# Exploring a nanobody interface with phosphopantetheine adenylyltransferase

The target is phosphopantetheine adenylyltransferase from *Chloroflexus aurantiacus*.

Target sequence: MRIAIYPGSFDPVTYAHLDIARRATRIFDRVIMAVFDRPQKRLLFSTAERLQLLQAVTADLVNVEATSYEMLTVEFARQVGACAIVRGLRAGSDFEAEFQMAQVNQTIDPNIEVVVLMAGRQFAHISSTAVREMASLGRDPVEFTPPVVVAALREKFAQRG

Starting nanobody sequence: EVQLVESGGGLVQAGGFLRLSCELRGSTDFSGKYAWFRQAPGKEREFVAGMNVGTGYNEFVKGRFTISRDNAKSTVYLQMSSLKPEDTAIYFCARLGPIRRASGGPFNDYWGRGTQVTVSS

Predicted structure:
Amino acid sequence: MRIAIYPGSFDPVTYAHLDIARRATRIFDRVIMAVFDRPQKRLLFSTAERLQLLQAVTADLVNVEATSYEMLTVEFARQVGACAIVRGLRAGSDFEAEFQMAQVNQTIDPNIEVVVLMAGRQFAHISSTAVREMASLGRDPVEFTPPVVVAALREKFAQRG
Amino acid sequence: EVQLVESGGGLVQAGGFLRLSCELRGSTDFSGKYAWFRQAPGKEREFVAGMNVGTGYNEFVKGRFTISRDNAKSTVYLQMSSLKPEDTAIYFCARLGPIRRASGGPFNDYWGRGTQVTVSS
């Protein structure tokens, strides 16, 4: 059984993330979307909220599972028996960052492959940052993320003012 | 004790059909994700089809297999048609659980013992 992890902040999850997860299921038998549980960045959603949203939007992807982790990504991959770490690539600027991260991961554990998947053209412009910015300015990002996530964004920004 | 019991395997000619069944025994809770995996000799176990809210299929199925469930019988089915010799494998039913965080293997799954499907040319 070939298992891959797809780590990320998912703050929030977007159609680009879901495209990458779906593409990964064409290669791997099970895919784990893994929310990094560490408060090092200014995140809009808590770990619990991000995990709950991931679970909701992947319910129809039967061989996709959502969880959280708080260790080195390659250590988590080893812990769950994954053979690969999946990352998404949207633009050329992502390539150098992903390349450097893959080299670091291979140094830590050369038995865990990093597999970079290209987002479909229709998703290349979609990012969590764009989603958060649209919602903060009062525009529902309905083209960028599923309805349950749009509702969560609306609620989050209504609370802030 | 929770058990998954597969049946319906056997020998069939290429182009034929089979219906595999997977009955949940030892529990009244039939909720959750159910899937079929297969393992051919000398190969890794691979995902075939699964269901929860929706259904998902491996690309090699190409519309030949259909997963379904009967909640009244606590049973999951795999209807296989247009069978090919390459489909020869042991077919396992699983209830897919969450990732195990503390001990044991990577997932908290329940697995059946499997049922043999052999497709002759």

All structures and binding effects here are computed, and none has been tested experimentally.

## T55D and L96S

Introducing T55D and L96S into the starting nanobody sharply lowers its predicted affinity. Originally, Thr55 in CDR2 grazes the target's Asp60 and Val62, while Leu96 in CDR3 rests against target Arg30. The variant cannot be placed reliably. Lost leucine packing or a new negative charge near Asp60 could be responsible. The starting sequence remains the working design.

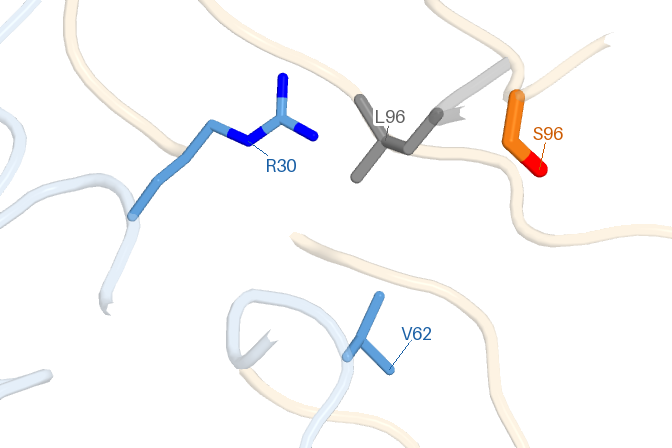
L96S is overlaid on the earlier pose near target Arg30 and Val62, with the old side chain gray, the new one orange and target residues blue. Throughout, dashed lines are the polar contacts of just the one model drawn; the text follows the consensus of the predictions, so the two can differ.

## L96F, G97H and P98A

For predicted binding, combining L96F, G97H and P98A is highly detrimental. Beside the binder's Leu96, Gly97 skims target Arg30 and Glu65, and Pro98 brushes Glu65. No dependable pose emerges afterward. Adding two rings while removing a proline may reshape CDR3.

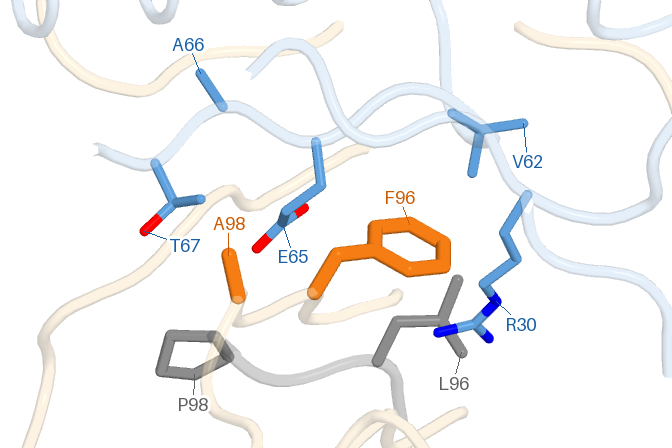
L96F and P98A are shown with target Arg30, Val62, Glu65, Ala66 and Thr67.

## G50K

The G50K variant is predicted to bind far less strongly than the working design. Gly50 in CDR2 only just reaches the target's Val62, and the lysine version has no trustworthy placement. There may be too little room here for a long, charged side chain.

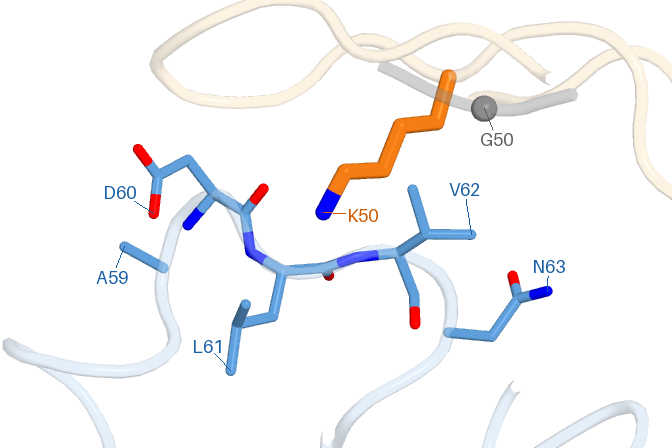
G50K is shown beside the target stretch from Ala59 to Asn63.

## G97Y, I99T and R101N

With G97Y, I99T and R101N built in, the nanobody is expected to be a much looser partner. In the working design's CDR3, Gly97 makes little contact, Ile99 lies against target Ile32, Glu65 and Thr67, and Arg101 hydrogen-bonds to target Thr67 and the Ser68 backbone. The new contacts are uncertain, but shortening both side chains plausibly weakens the hold on these strands.

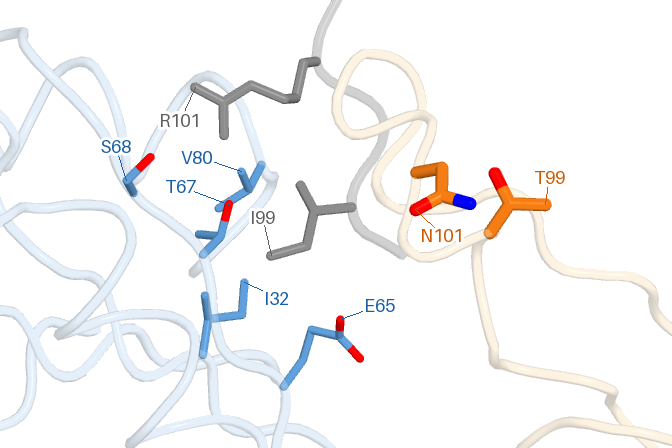
I99T and R101N are overlaid on the earlier pose, with target Ile32, Glu65, Thr67 and Ser68.

## G50F, M51F and F107Q

The binder bearing G50F, M51F and F107Q is modeled as engaging the target far less tightly. Its original Gly50 and Met51 lightly touch target Val62, while Phe107 in CDR3 nestles against target Ile3, Arg30 and Ile32. Glutamine seems a poor match for those isoleucines, and two new rings could crowd CDR2. Without a reliable pose, both remain guesses.

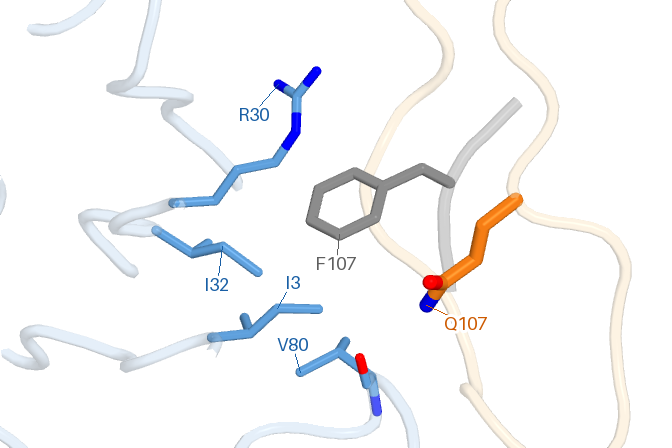
F107Q is shown among target Ile3, Arg30, Ile32 and Val80.

## I99S, P106W and D109L

According to the prediction, I99S, P106W and D109L make the binder much worse at holding the target. They alter Ile99, which covers the target's strands, Pro106, which leans on target Val80, and Asp109, which forms a salt bridge with target Arg30. The variant's position is unresolved, though serine offers little packing surface and leucine cannot supply a charge pair.

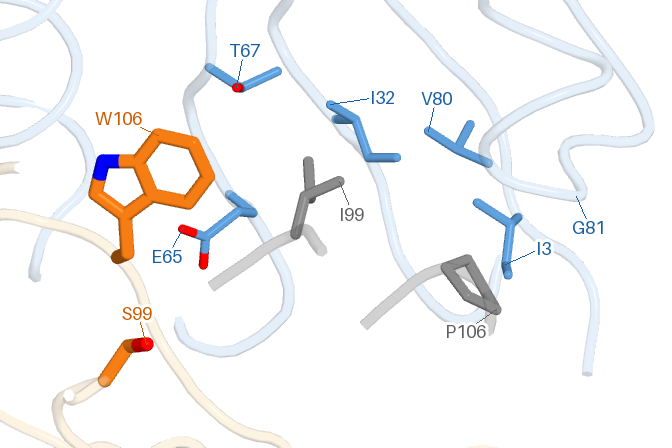
P106W and I99S are overlaid on the earlier pose near target Ile32, Glu65, Thr67 and Val80.

## G56V

Introducing G56V raises the binder's predicted affinity. Gly56 in CDR2 hardly meets target Val62, whereas valine packs against both Leu61 and Val62. The binder's Lys33 and Leu96 also gain contact with Val62, suggesting that the nanobody settles more closely around this hydrophobic part of the target loop. G56V joins the working design.

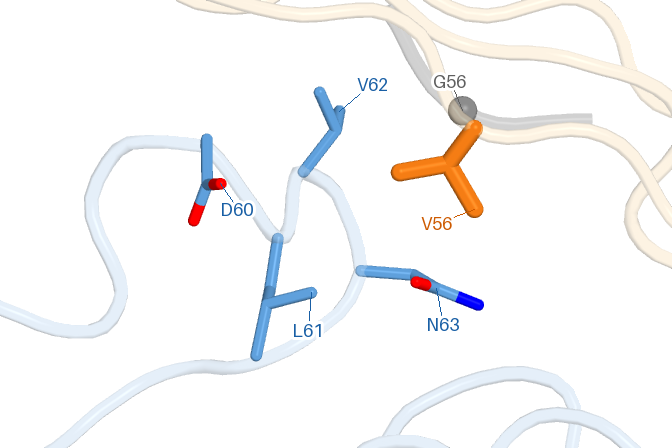
G56V is shown beside target Asp60, Leu61, Val62 and Asn63.

## V53S, L96A and F107Y

Together, V53S, L96A and F107Y are strongly detrimental to computed binding. Binder Val53 merely grazes target Ala59, but Leu96 now spans target Arg30 and Val62, and Phe107 meets Ile3, Arg30, Ile32 and Glu65. No convincing complex results. Alanine may leave a gap, and tyrosine's hydroxyl may be hard to accommodate.

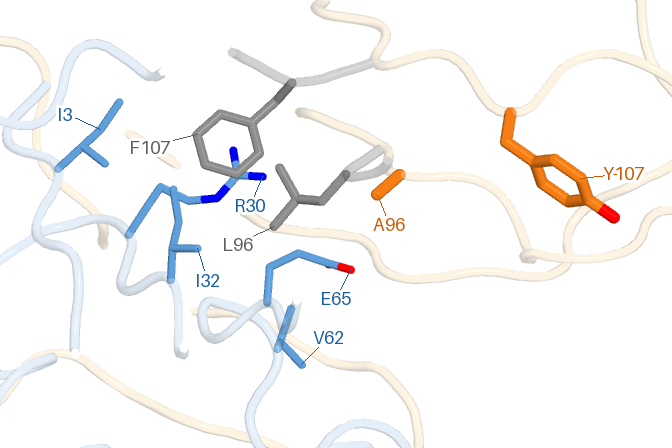
F107Y and L96A are overlaid on the earlier pose, with target Ile3, Arg30, Ile32, Val62 and Glu65.

## G54R, G97Q and P106K

The variant with G54R, G97Q and P106K is predicted to bind more strongly than the working design. Arg54 lies against target Asp60, which glycine only skimmed. Gln97 stays at the fringe of target Arg30 and Glu65, and Lys106 brushes target Gln79, replacing a proline that by now has no steady contact. Elsewhere, binder Arg101 gains a salt bridge to target Asp37, while Val56 loses target Leu61.

A positive side chain beside Asp60 is an appealing explanation, but no replacement is tested alone. All three are carried forward.

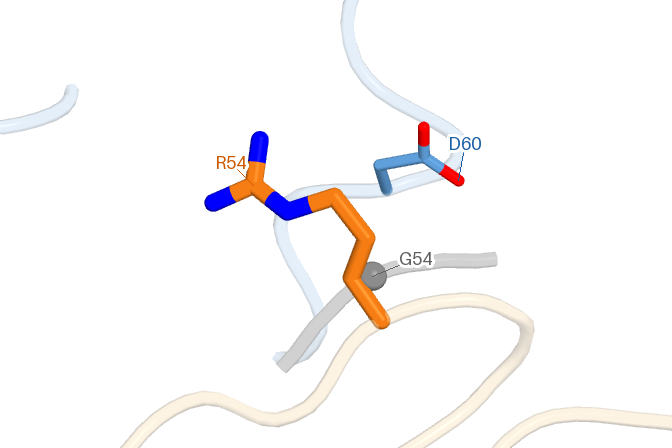
G54R is shown with target Asp60.

## K33W and L96Y

If K33W and L96Y are engineered in, the expected result is a far looser partner. Lys33 in CDR1 packs against target Val62, hydrogen-bonds to the Val64 backbone and forms a salt bridge with Glu65. Binder Leu96 touches target Arg30 and Val62. The variant lacks a credible pose, perhaps because it trades a well-paired charge for bulk and crowds two rings near Val62.

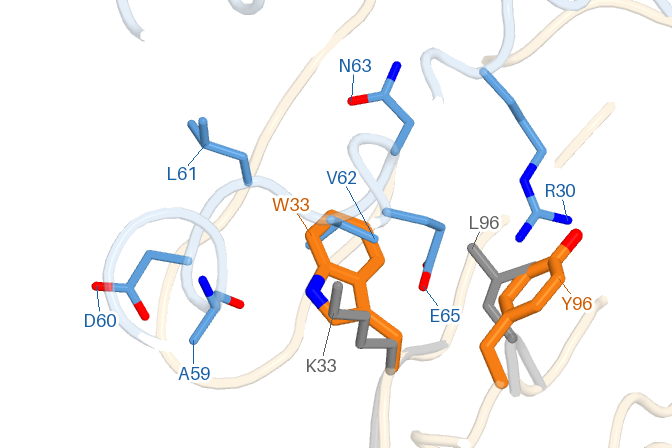
K33W and L96Y are overlaid on the earlier pose near target Arg30, Ala59 through Asn63, and Glu65.

## Q97E and G105A

The binder bearing Q97E and G105A is predicted to engage the target much less tightly. Both positions previously made only glancing contact. Now Glu97 hydrogen-bonds through its backbone to target Arg30, and Ala105 meets target Phe76. Binder Ile99 gains a backbone hydrogen bond to target Glu65 but loses its packing with Thr67.

These contacts do not explain so large a drop, although repulsion between Glu97 and the target's Glu65 might contribute.

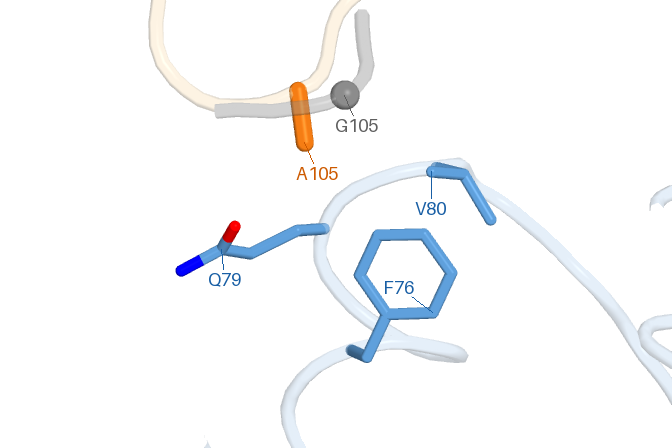
G105A is shown with target Phe76, Gln79 and Val80.

## R101D, G104S and F107I

In the prediction, R101D, G104S and F107I leave the binder far worse at holding the target. Arg101 had salt bridges to target Asp37 and Glu70 and a hydrogen bond to Ser68. Asp101 keeps no stable contact, as might be expected near those acids. Ile107 touches target Val80 instead of Ile3, Arg30 and Ile32, while Ser104 stays peripheral near target Gln79. The charge reversal and the lost ring are both plausible causes.

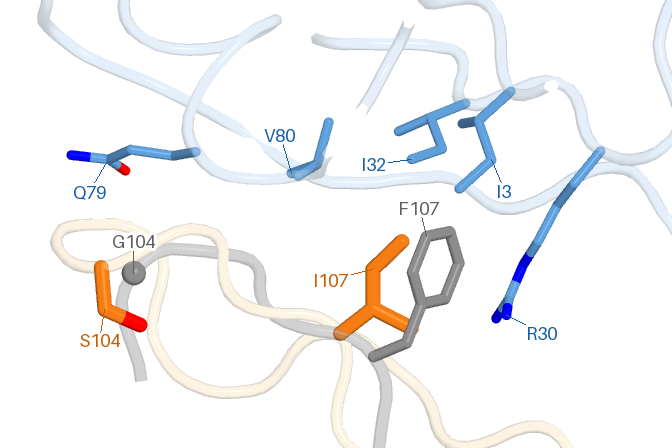
F107I and G104S are shown with target Ile3, Arg30, Ile32, Gln79 and Val80.

## F107Q

Introducing F107Q alone greatly lowers predicted affinity. Glutamine exchanges the ring's packing against target Ile3, Arg30 and Ile32 for a hydrogen bond to the Val80 backbone, and the pose shifts. Framework residues Glu44 and Arg45 lose their hydrogen bonds to target Met1, and binder Ile99 leaves Thr67. New contacts with target Val62 and Arg30 do not compensate. This isolated replacement suggests that Phe107 helps position the whole nanobody.

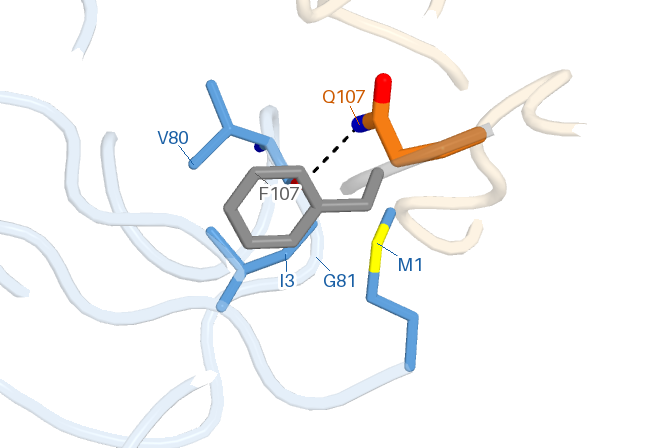
F107Q is shown with the old binder overlaid on the new pose, near target Met1, Ile3, Val80 and Gly81.

## F107W

For modeled binding, F107W is detrimental. Tryptophan keeps phenylalanine's contacts with target Ile3, Arg30 and Ile32 and adds a hydrogen bond to the Val80 backbone, so the contacts alone do not account for the loss. The penalty is smaller than with glutamine, suggesting that the site prefers a ring but fits the smaller one better. Phe107 stays.

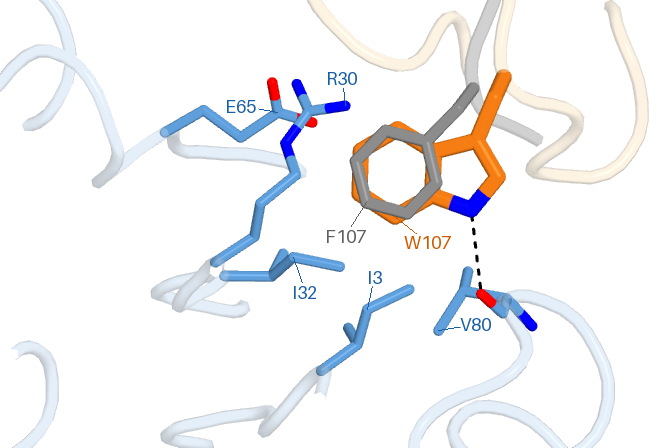
F107W is shown among target Ile3, Arg30, Ile32, Glu65 and Val80.

## V53T and V56E

The V53T and V56E variant is computed to bind more strongly than the working design. Val53 scarcely reached target Asp60, whereas the similarly sized threonine hydrogen-bonds to it. Glu56 preserves valine's packing against target Val62, probably through its methylene groups, so position 56 may need some side-chain surface without having to be wholly hydrophobic. Their separate effects are unknown, and both replacements enter the working design.

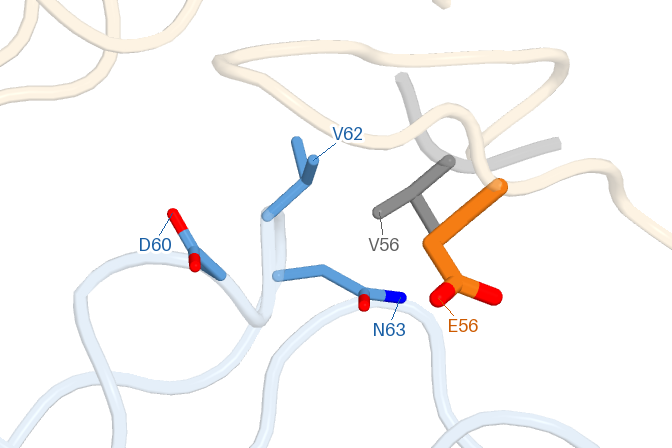
V56E is shown with target Asp60, Val62 and Asn63.

## N52V and R54K

With N52V and R54K engineered in, the nanobody is predicted to be a looser partner. Asn52 hydrogen-bonded to the target's Ala59 backbone, while valine instead packs against Asp60 and Val62. Lys54 keeps arginine's contact with Asp60 and adds a backbone hydrogen bond.

Binder Phe47, Thr53 and Gln97 gain contacts, but Lys33 loses its salt bridge to target Glu65 and Phe37 parts from target Arg30. The lost polar pairings may outweigh the gains, and neither replacement is kept.

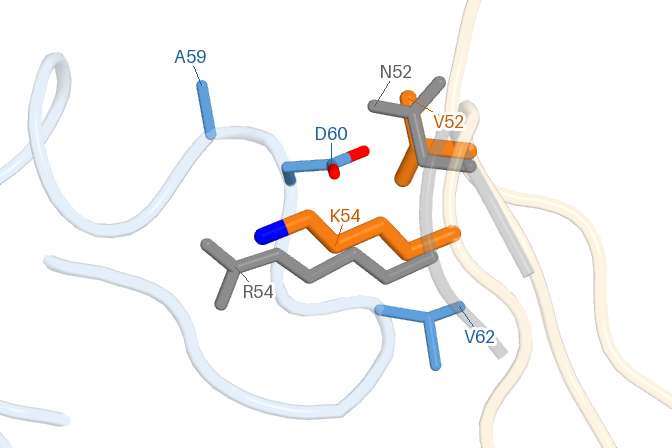
N52V and R54K are shown with target Ala59, Asp60 and Val62.

## The design with V53T, G54R, G56E, G97Q and P106K

The best design overall carries V53T, G54R, G56E, G97Q and P106K. It is predicted to bind far better than the starting nanobody, with a confidently modeled interface.

Final sequence: EVQLVESGGGLVQAGGFLRLSCELRGSTDFSGKYAWFRQAPGKEREFVAGMNTRTEYNEFVKGRFTISRDNAKSTVYLQMSSLKPEDTAIYFCARLQPIRRASGGKFNDYWGRGTQVTVSS

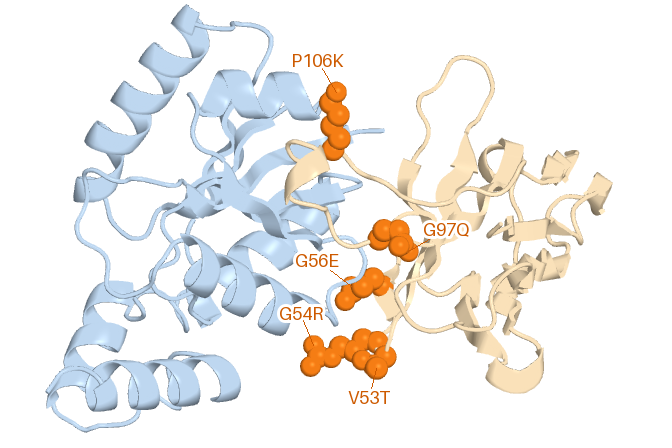
The whole final complex shows the target in pale blue and the binder in pale orange, with side chains that differ from the start as orange spheres.

## What this target wants from a binder

The predictions favor preserving the nanobody's hold on the target's strands. Phe107 has the clearest support, outperforming both glutamine and tryptophan against target Ile3, Arg30 and Ile32. Aliphatic Leu96 and Ile99 supply further packing, while Lys33 and Asp109 pair with target Glu65 and Arg30, respectively. These four also look worth keeping, though they were changed only in combinations. The framework contributes too: Phe37, Glu44, Arg45 and Trp111 hold target Met1, and Phe47 meets Asp29 and Asn63.

Every predicted gain includes a CDR2 replacement facing the target loop from Asp60 to Val62. The favored arrangement has hydrogen-bonding side chains at binder positions 52 and 53, arginine at 54 beside Asp60, and a side chain at 56 that reaches Val62.

The predictions argue against lysine in place of binder Gly50 and, less directly, against acidic residues at 97 or 101, resizing Leu96 or shrinking Ile99. They favor building up light contacts at the edge while leaving the central packing and salt bridges intact.